# How a nanobody meets the region 4 helices of a bacterial sigma factor

The target is the RNA polymerase sigma factor 70 region 4 type 2 domain-containing protein from unclassified Cellulosilyticum. The binder is a nanobody, a single antibody domain of 117 residues.

Target sequence: MSNIEQTLKNYPILQAEINRLKLELMRMDSEYMGITAIGADIKPSTSTNKVCSSVESECIHREEHKQYIQIMIQQKSLDLDIIDNALSVLTEEELQLITLRYFKKRKRDDVAELLEVSPRCVWSRTKDILNKLEPLIIM

Starting nanobody sequence: EVQLVESGGGLVQPGGSLRLSCAASGGFSIDDVAGWFRQAPGKEREFVAAIAIGNGETAYADSVKGRFTISADNSKNTAYLQMNSLKPEDTAVYYCAKLDKNLRTDWGQGTLVTVSS

The two are predicted to dock like this:
């Protein structure tokens, strides 16, 4: 299986991973804010250690974990943007074929039946699309 | 700036239902996460539910799973929290939140929900 085909098959997984990380990030803001006093929980930068004086080690680890999640989101979002930009050059018909074949992972013969074309036509069009996408995604 | 306006709070009997709404002035983008938090008197703010706008994936606090449902309607720029089987411990000010593509969180002013037994 070619590198471009694997990348396309993983596209829905990448989307789900990013969304899961964003949900976790939102949950983490709640937990940190829930430890501090009622109301305005944001402290000036010079006083970050005052809120966490008794559990400074735990606050540092929580903030490091949050930053790690943010970095993961940013890295995966860049990968997704590269793929999305490449997909934008496809016609609606080409995108439909890629969606069925790689995002929904339908077998070639099933796609041919669904689109009312021959299996050879599916193979040929898929090859042409992958040739178009590869230089835009695989650097 | 984005403004989030909550509505739908009020007084309800235990076992009752309410639907909260959160209108976002700039709307919700496919990259946003919308969420609900709550704060009871004398307690810290806690996570209730969130929804990723782009794919509809949701997360819930264990205390509300099966009773609350978060949803969004992008055509109305609104996120909803359907609260069923309400208990006195659900009494709180409920806040809407939005996590944007820059990973910044915006907060609403809150709406009071009182579940009186």
């Amino acid at each position: 299986m070619s590198n471009i085909e694997q990348t396309l098959k993983n596209y829905p997984i990448l989307q789900a991973e990013i969304n899961r990380l964003k949900l976790e990030l939102m949950r983490m803001d709640s937990e940190y804010m829930g430890i501090t006093a009622i109301g305005a929980d944001i402290k000036p930068s010079t006083s970050t250690n005052k809120v966490c004086s008794s559990v400074e080690s735990e606050c540092i680890h929580r903030e490091e974990h949050k930053q790690y999640i943010q970095i993961m989101i940013q890295q995966k979002s860049l990968d997704l943007d590269i793929i999305d930009n490449a997909l934008s050059v496809l016609t609606e018909e080409e995108l439909q074929l890629i969606t069925l074949r790689y995002f929904k992972k339908r077998k070639r013969d099933d796609v041919a039946e669904l689109l009312e074309v021959s299996p050879r036509c599916v193979w040929s069009r898929t090859k042409d699309i992958l040739n178009k996408l590869e230089p835009l995604i695989i650097m | 700036e984005v403004q989030l306006v909550e509505s739908g709070g009020g007084l309800v009997q235990p076992g009752g239902s309410l639907r909260l709404s959160c209108a976002a002035s700039g709307g919700f983008s496919i990259d946003d996460v919308a969420g609900w938090f709550r704060q009871a008197p004398g307690k810290e703010r806690e996570f209730v539910a969130a929804i990723a706008i782009g794919n509809g994936e949701t997360a819930y606090a264990d205390s509300v799973k099966g009773r609350f449902t978060i949803s969004a309607d992008n055509s109305k720029n609104t996120a909803y929290l359907q609260m069923n089987s309400l208990k006195p411990e659900d009494t709180a000010v409920y806040y809407c939140a939005k996590l944007d593509k820059n990973l910044r969180t915006d907060w609403g002013q809150g709406t009071l929900v009182t579940v009186s037994s």

Every structure and every result here was computed; no binder was made or tested, so effects on binding are predictions. Residues are numbered sequentially along each chain as shown, not by an antibody scheme.

## The site

The nanobody sits on helical parts of the target. One stretch, running from about Gln15 to Ala37, presents a mixed surface: Leu23, Leu25 and Met26 are greasy, Asn19 and Ser30 are polar, Lys22 and Arg27 are positively charged, and Asp29 is negatively charged. A second stretch adds Gln70, Ile73 and Gln74.

In the starting model, all three binding loops (CDR1, CDR2 and CDR3) reach this surface. In CDR1, Asp31 forms a hydrogen bond to the target's Lys22 through its backbone, and Val33 rests against Lys22 and Met26. In CDR2, Ala52 and Asn55 meet Asn19. In CDR3, Leu99 lies on Lys22, while Leu103 fills a greasy patch made by Leu25, Gln70 and Ile73. Framework residues Phe37 and Phe47 add contacts around Met26, Arg27 and Ser30.

Each design below is compared with the template, meaning the best design up to that point.

## Lys98 to Tyr and Thr105 to Arg

Both substitutions were in CDR3. In the template, Lys98 only grazed the target's Met26, and Thr105 made equally light contact with Asp29.

Computed binding stayed about level, so the template was kept. Tyr98 still did little more than brush Met26. Arg105 lay against Met26 and Asp29 and formed a salt bridge with Asp29, as opposite charges can. One possible reason for the lack of gain is that a salt bridge at a surface must pay for stripping water from both charges.

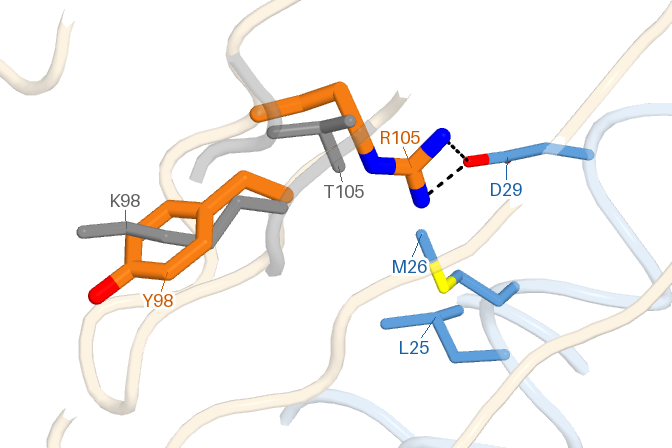
Close-up of Thr105 to Arg and Lys98 to Tyr near target residues Leu25, Met26 and Asp29, with the old side chains in gray, the new ones in orange, the target in blue, and the old binder laid onto the new pose. These views use one predicted model apiece and draw its polar contacts as dashes; a bond that most other predictions lack is treated as absent in the text.

## Asn55 to Ser

Asn55, in CDR2, both hydrogen-bonded to the target's Asn19 and rested against it.

With serine there, the modelled interface deteriorated, and the template stayed in place. Ser55 kept the hydrogen bond but lost the broader contact with Asn19. Serine's smaller side chain probably covers less of that residue.

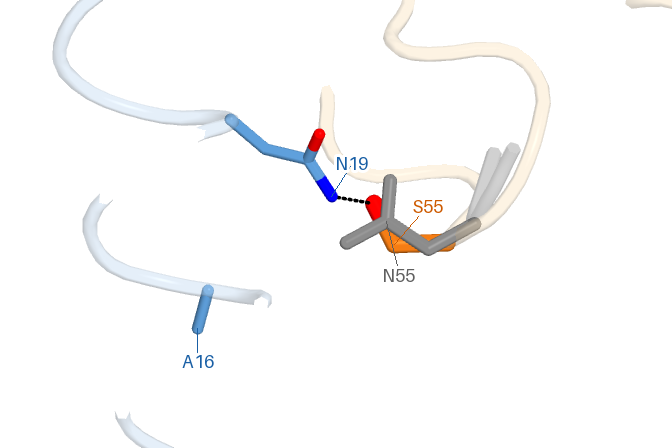
Close-up of Asn55 to Ser beside target residues Ala16 and Asn19.

## Ala52 to Thr

Ala52, also in CDR2, touched the target's Asn19 with its single methyl group.

This substitution was expected to enhance affinity, and the design became the new template. Thr52 held on to Asn19 and also reached Leu23. Threonine is larger than alanine and carries both a methyl and a hydroxyl group, which plausibly suits a spot between a polar and a greasy residue.

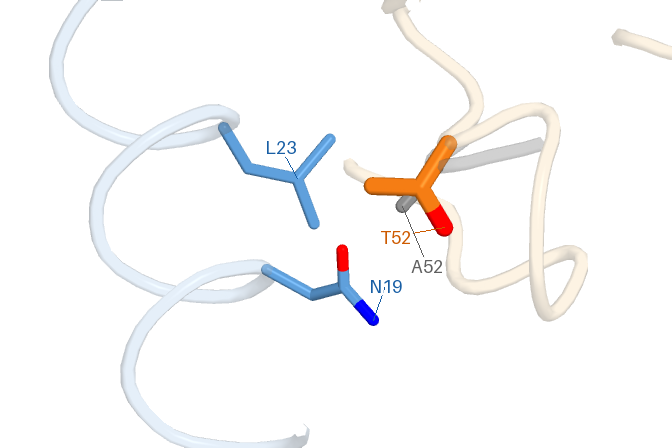
Close-up of Ala52 to Thr beside target residues Asn19 and Leu23.

## Ala34 to Met, Ile51 to Tyr, Thr52 to His and Leu99 to Trp

Four positions changed together. Ala34 in CDR1 lightly touched the target's Met26, and Ile51 in CDR2 lightly touched Leu23. Thr52 contacted Asn19 and Leu23, while Leu99 in CDR3 lay against Lys22 and Leu25.

Computed binding went down sharply, and the template was unchanged. The model gave no arrangement reliable enough to read new contacts from. All four new side chains are larger than the old ones, so crowding is a reasonable suspicion, but the design cannot show which of them mattered.

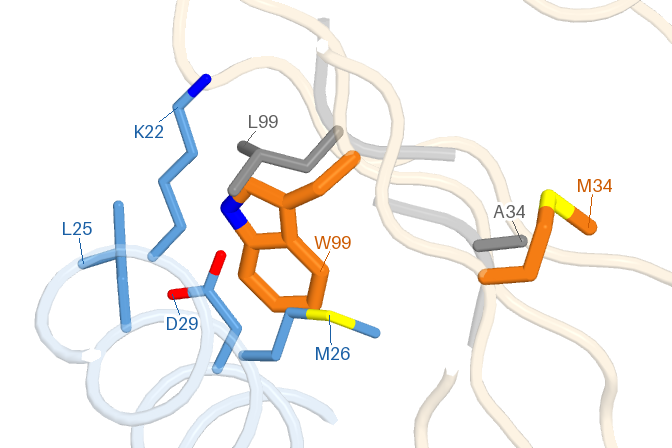
Close-up of Leu99 to Trp and Ala34 to Met near target residues Lys22, Leu25, Met26 and Asp29.

## Ala59 to Leu and Lys101 to Glu

Ala59, at the far end of CDR2, rested on the target's Leu23. Lys101, in CDR3, had no steady contact with the target.

The modelled interface improved, and both substitutions were carried forward. Leu59 kept Leu23 and extended to Arg27, while Glu101 still touched nothing steadily. The larger greasy side chain at 59 is the likelier contributor, judging by contacts, but the two changes were never separated.

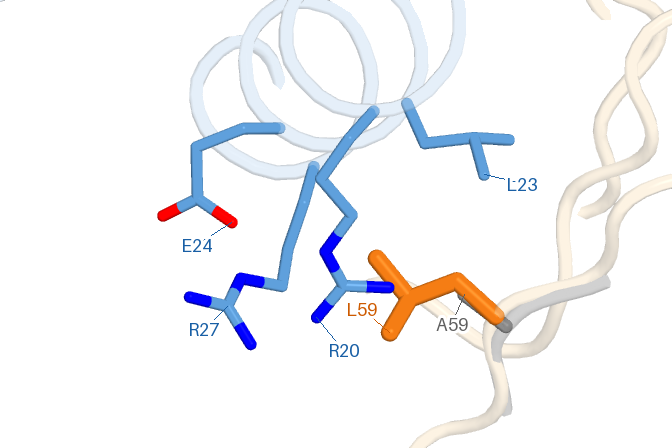
Close-up of Ala59 to Leu near target residues Arg20, Leu23, Glu24 and Arg27.

## Thr52 to Gln and Thr58 to Ile

Both positions are in CDR2. Thr52 contacted the target's Asn19 and Leu23; Thr58 made slight contact with Leu23.

The pair was expected to reduce affinity, and the template remained. Gln52 kept Asn19 but lost Leu23, Ile58 had no steady contact, and the neighboring Asn55 lost its hydrogen bond to Asn19. Glutamine's longer, more polar side chain may be a poorer match for Leu23, though the share of each substitution is unknown.

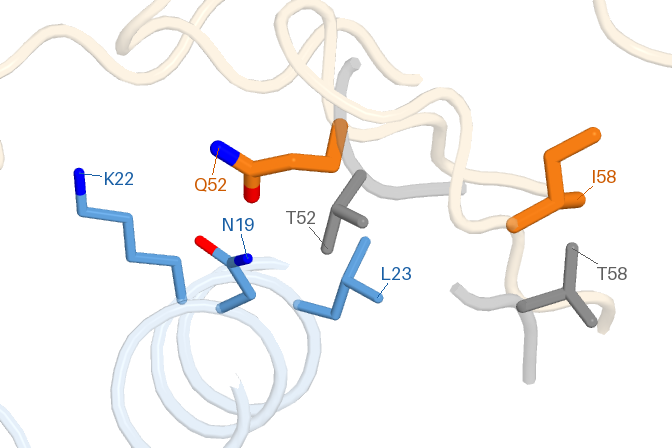
Close-up of Thr52 to Gln and Thr58 to Ile near target residues Asn19, Lys22 and Leu23.

## Asp31 to Ile, Thr52 to Ser, Leu59 to Ile and Leu99 to Tyr

This design touched all three loops. Asp31 used its backbone to hydrogen-bond to the target's Lys22. Thr52 met Asn19 and Leu23, Leu59 met Leu23 and Arg27, and Leu99 met Lys22 and Leu25.

There was essentially no change in computed binding, and the template was retained. The binder shifted on the target. Ile31 kept the backbone bond and added Gln15 and Leu80; Ser52 gained a hydrogen bond to Asn19; Ile59 kept both of its partners. Tyr99 added Met26 and hydrogen bonds to Asp29 and to the backbone of Met26. Meanwhile, Asn55 lost its bond to Asn19, Phe37 left Ser30, and Ala50 left Met26. These losses may have offset the gains.

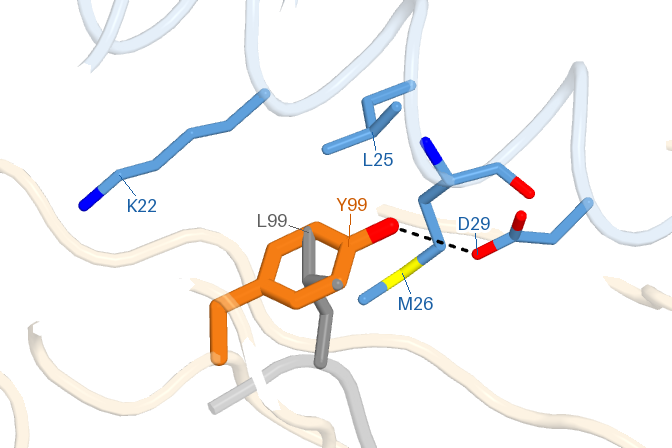
Close-up of Leu99 to Tyr near target residues Lys22, Leu25, Met26 and Asp29.

## Val33 to Phe, Asn55 to Gln, Leu103 to Ile and Asp106 to Gln

Val33 lay against the target's Lys22 and Met26, and Asn55 hydrogen-bonded to Asn19. Leu103 filled the patch of Leu25, Gln70 and Ile73. Asp106, in CDR3, had no steady contact.

The modelled interface deteriorated badly, leaving the template as it was. No trustworthy pose emerged, so there are no new contacts to interpret. Three contacting residues changed at once, and the fault cannot be assigned to any one of them.

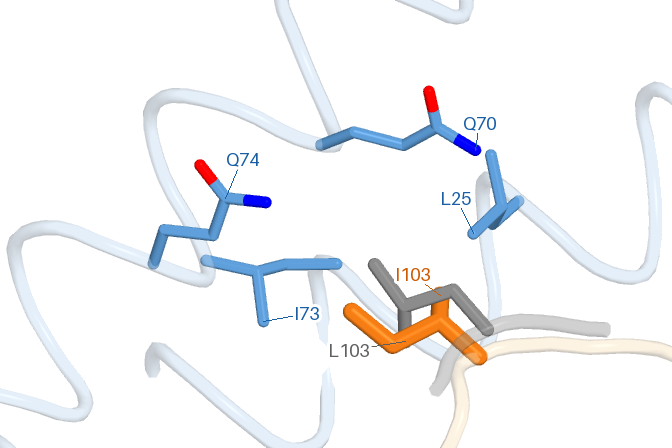
Close-up of Leu103 to Ile near target residues Leu25, Gln70, Ile73 and Gln74.

## Asn55 to Ser and Leu59 to Lys

Here the serine at 55 returned, now alongside a change at 59. Asn55 hydrogen-bonded to the target's Asn19, and Leu59 covered Leu23 and Arg27.

Computed binding went down, and neither substitution was kept. Ser55 merely grazed Asn19. Lys59 stayed on Leu23 but lost Arg27, perhaps because two positive charges repel. Elsewhere, Phe37 gained Arg27, Arg45 gained Ser30, and Glu57 exchanged Leu23 for a hydrogen bond to Asn19, while Ala50 lost Met26 and Thr52 lost Leu23.

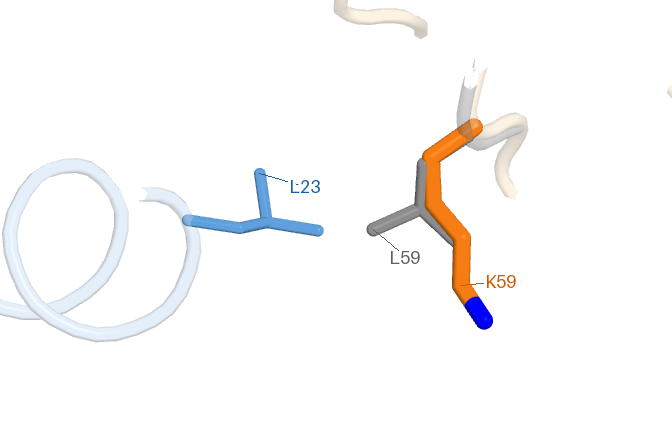
Close-up of Leu59 to Lys beside target residue Leu23, with the old binder laid onto the new pose.

## Ile30 to Ala, Asp31 to Thr, Gly54 to Glu and Gly56 to Pro

Two substitutions fell in CDR1 and two in CDR2. Of the four old residues, only Asp31 held the target steadily, through its backbone bond to Lys22.

For this combination the predicted affinity rose, and all four changes entered the template. Thr31 preserved the backbone bond, while Ala30 and Pro56 made no steady contact. Glu54 and Asn55 now both hydrogen-bonded to the target's Asn19 through their backbones, although Asn55 gave up its earlier bond there and Glu57 lost Leu23. The new backbone bonds may have helped, but which substitution was responsible is unresolved.

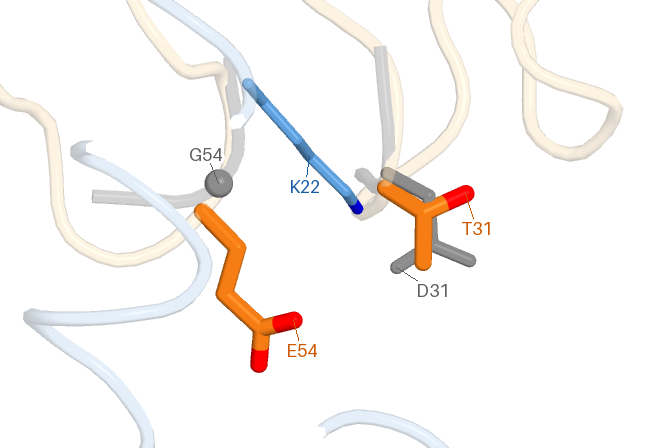
Close-up of Asp31 to Thr and Gly54 to Glu near target residue Lys22.

## Thr52 to Asn and Thr58 to Ala

Thr52 contacted the target's Asn19 and Leu23, and Thr58 lightly touched Arg20 and Leu23.

The modelled interface deteriorated, so the template stood. Asn52 kept both contacts and even gained a hydrogen bond from its side chain to the backbone of Asn19. Ala58 retained only a light touch on Leu23. Trp107 gained Met33, but the backbone bonds from Glu54 and Asn55 to Asn19 disappeared. One new bond probably did not repay the loss of two.

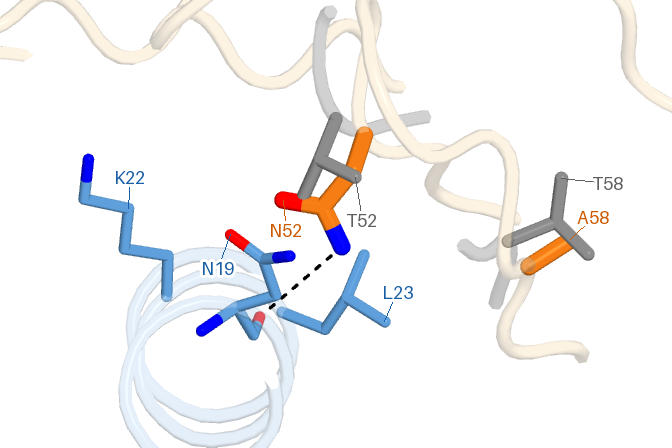
Close-up of Thr52 to Asn and Thr58 to Ala near target residues Asn19, Lys22 and Leu23.

## Leu103 to Ile and Thr105 to Ser

Leu103 sat against the target's Leu25, Gln70 and Ile73. Thr105 now hydrogen-bonded to Asp29.

These CDR3 changes were expected to reduce affinity, and the template was not replaced. Ile103 lost Ile73, Ser105 kept only a faint contact with Asp29, and Leu99 moved from Lys22 to Met26. Leucine and isoleucine are equally greasy but differently shaped, so shape may matter at 103; the paired change leaves this uncertain.

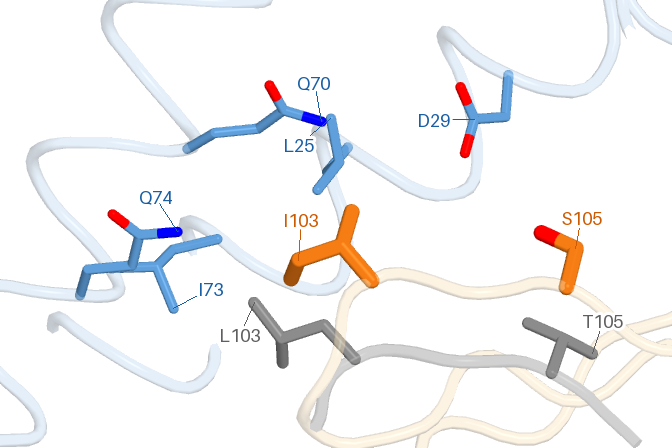
Close-up of Leu103 to Ile and Thr105 to Ser near target residues Leu25, Asp29, Gln70, Ile73 and Gln74.

## Leu59 to Tyr

Leu59 again covered the target's Leu23 and Arg27, and this time it changed alone.

Computed binding fell, and leucine stayed in the template. Tyr59 gained contact with Asn19, including a hydrogen bond, and kept Leu23, but it lost Arg27. Ala50 also lost Met26, and Glu54 lost its backbone bond to Asn19. The bulkier aromatic ring may have disturbed the surrounding fit.

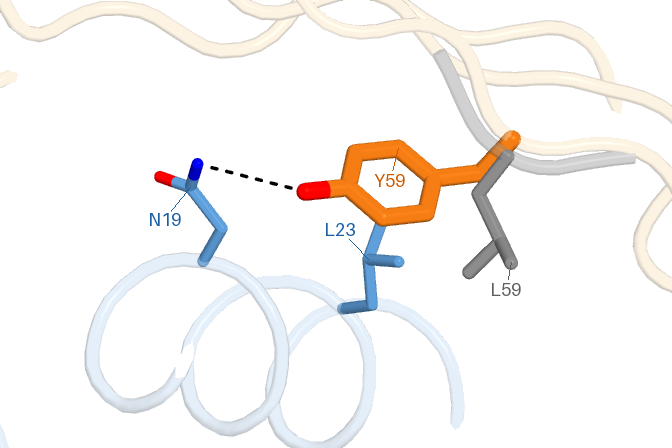
Close-up of Leu59 to Tyr beside target residues Asn19 and Leu23, with the old binder laid onto the new pose.

## Thr31 to Asp, Ile51 to Phe, Thr52 to Val and Glu57 to Asp

Thr31 held the target's Lys22 through its backbone. Ile51 grazed Leu23, Thr52 contacted Asn19 and Leu23, and Glu57 lightly touched Ala16, Asn19, Arg20 and Leu23.

A steep drop in predicted affinity followed, and the template was left alone. Asp31 kept the backbone bond, Phe51 still grazed Leu23, and Val52 kept both partners. Asp57 touched only Asn19 and Leu23, and the backbone bonds from Glu54 and Asn55 vanished. Those losses fit the direction of the result, but do not clearly explain its size.

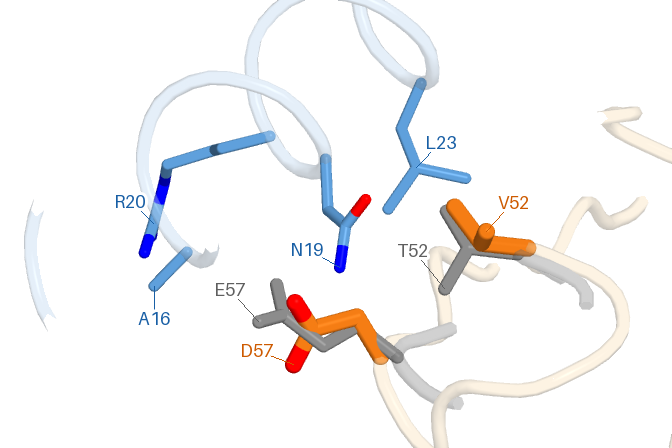
Close-up of Thr52 to Val and Glu57 to Asp near target residues Ala16, Asn19, Arg20 and Leu23.

## Val33 to Thr

Val33, in CDR1, lay against the target's Lys22 and Met26.

Computed binding was nearly the same, and valine was retained. Thr33 kept Met26 but lost its close contact with Lys22. Threonine is similar in size to valine, which may be why the more polar side chain was tolerated.

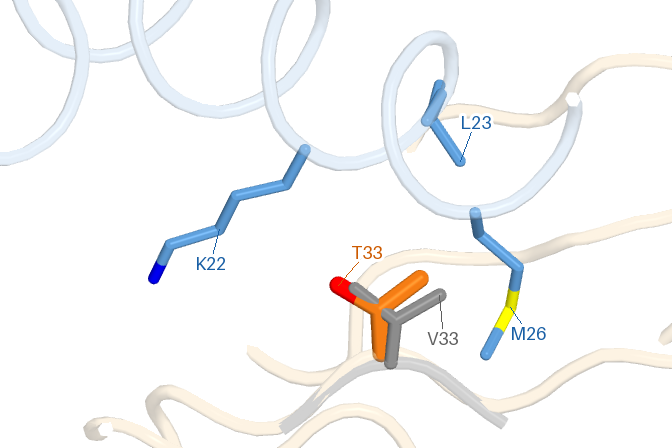
Close-up of Val33 to Thr near target residues Lys22, Leu23 and Met26.

## Val33 to Ser, Ile51 to Val, Thr52 to Pro and Thr58 to Pro

Val33 contacted the target's Lys22 and Met26, and Thr52 contacted Asn19 and Leu23. Ile51 grazed Leu23, and Thr58 grazed Arg20 and Leu23.

The modelled interface deteriorated, and the template again stayed put. Ser33 had only faint contacts, Pro52 kept both partners, and Val51 and Pro58 just touched Leu23. Leu99 gained Met26 while Ala50 lost it. Serine's smaller side chain may have weakened the contact at 33, but the other three changes cloud the picture.

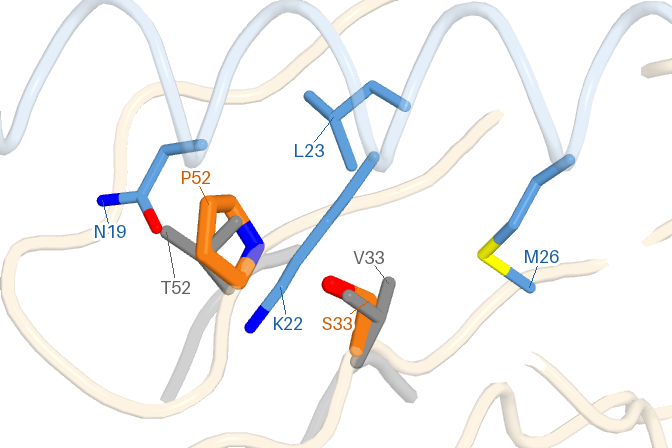
Close-up of Thr52 to Pro and Val33 to Ser near target residues Asn19, Lys22, Leu23 and Met26.

## The overall best design

The best design was the template formed by the Ile30 to Ala, Asp31 to Thr, Gly54 to Glu and Gly56 to Pro group, which also carried Thr52, Leu59 and Glu101. Its predicted binding was far better than that of the starting nanobody, and its modelled interface was confident.

Final nanobody sequence: EVQLVESGGGLVQPGGSLRLSCAASGGFSATDVAGWFRQAPGKEREFVAAITIENPETLYADSVKGRFTISADNSKNTAYLQMNSLKPEDTAVYYCAKLDENLRTDWGQGTLVTVSS

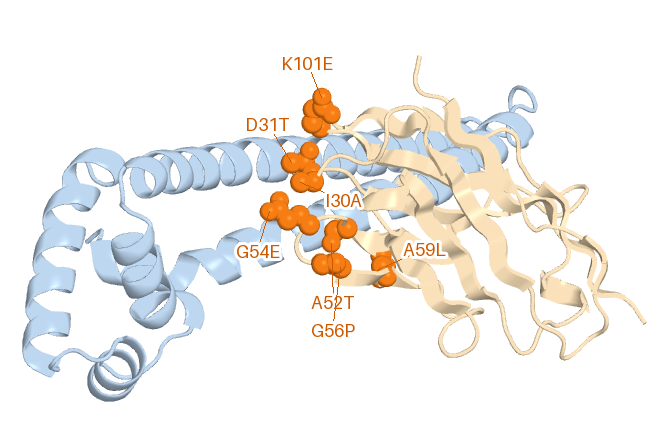
The whole final complex, with the target in pale blue, the binder in pale orange, and the side chains that differ from the start as orange spheres.

## What this target wants from a binder

The predictions favor a greasy core edged with well-placed polar contacts. At 103, leucine reaches the target's Leu25, Gln70 and Ile73; isoleucine appeared only in weaker combinations. At 99, leucine serves Lys22 and Leu25. Tyrosine was part of a design that held level, and tryptophan part of one that failed badly. At 33, valine or threonine suits Met26.

In CDR2, threonine at 52 has the clearest support, since it improved on alanine by itself. Serine there was tolerated within a group, while glutamine, asparagine, histidine, valine and proline all came in weaker designs. At 59, the predictions favor leucine over Leu23 and Arg27. Isoleucine was tolerated in a group, tyrosine alone was worse, and lysine was worse alongside a second change.

Around the target's Asn19, asparagine at 55 is preferred to serine, and the backbone bonds from 54 and 55 look worth protecting. The backbone bond from 31 to Lys22 survived aspartate, isoleucine and threonine, so that contact depends little on the side chain. At 105, threonine can bond to Asp29, and arginine's salt bridge brought no clear gain.

What to avoid, on this evidence, is trading fit for a single extra bond, placing a positive charge beside Arg27, or changing several contact residues at once.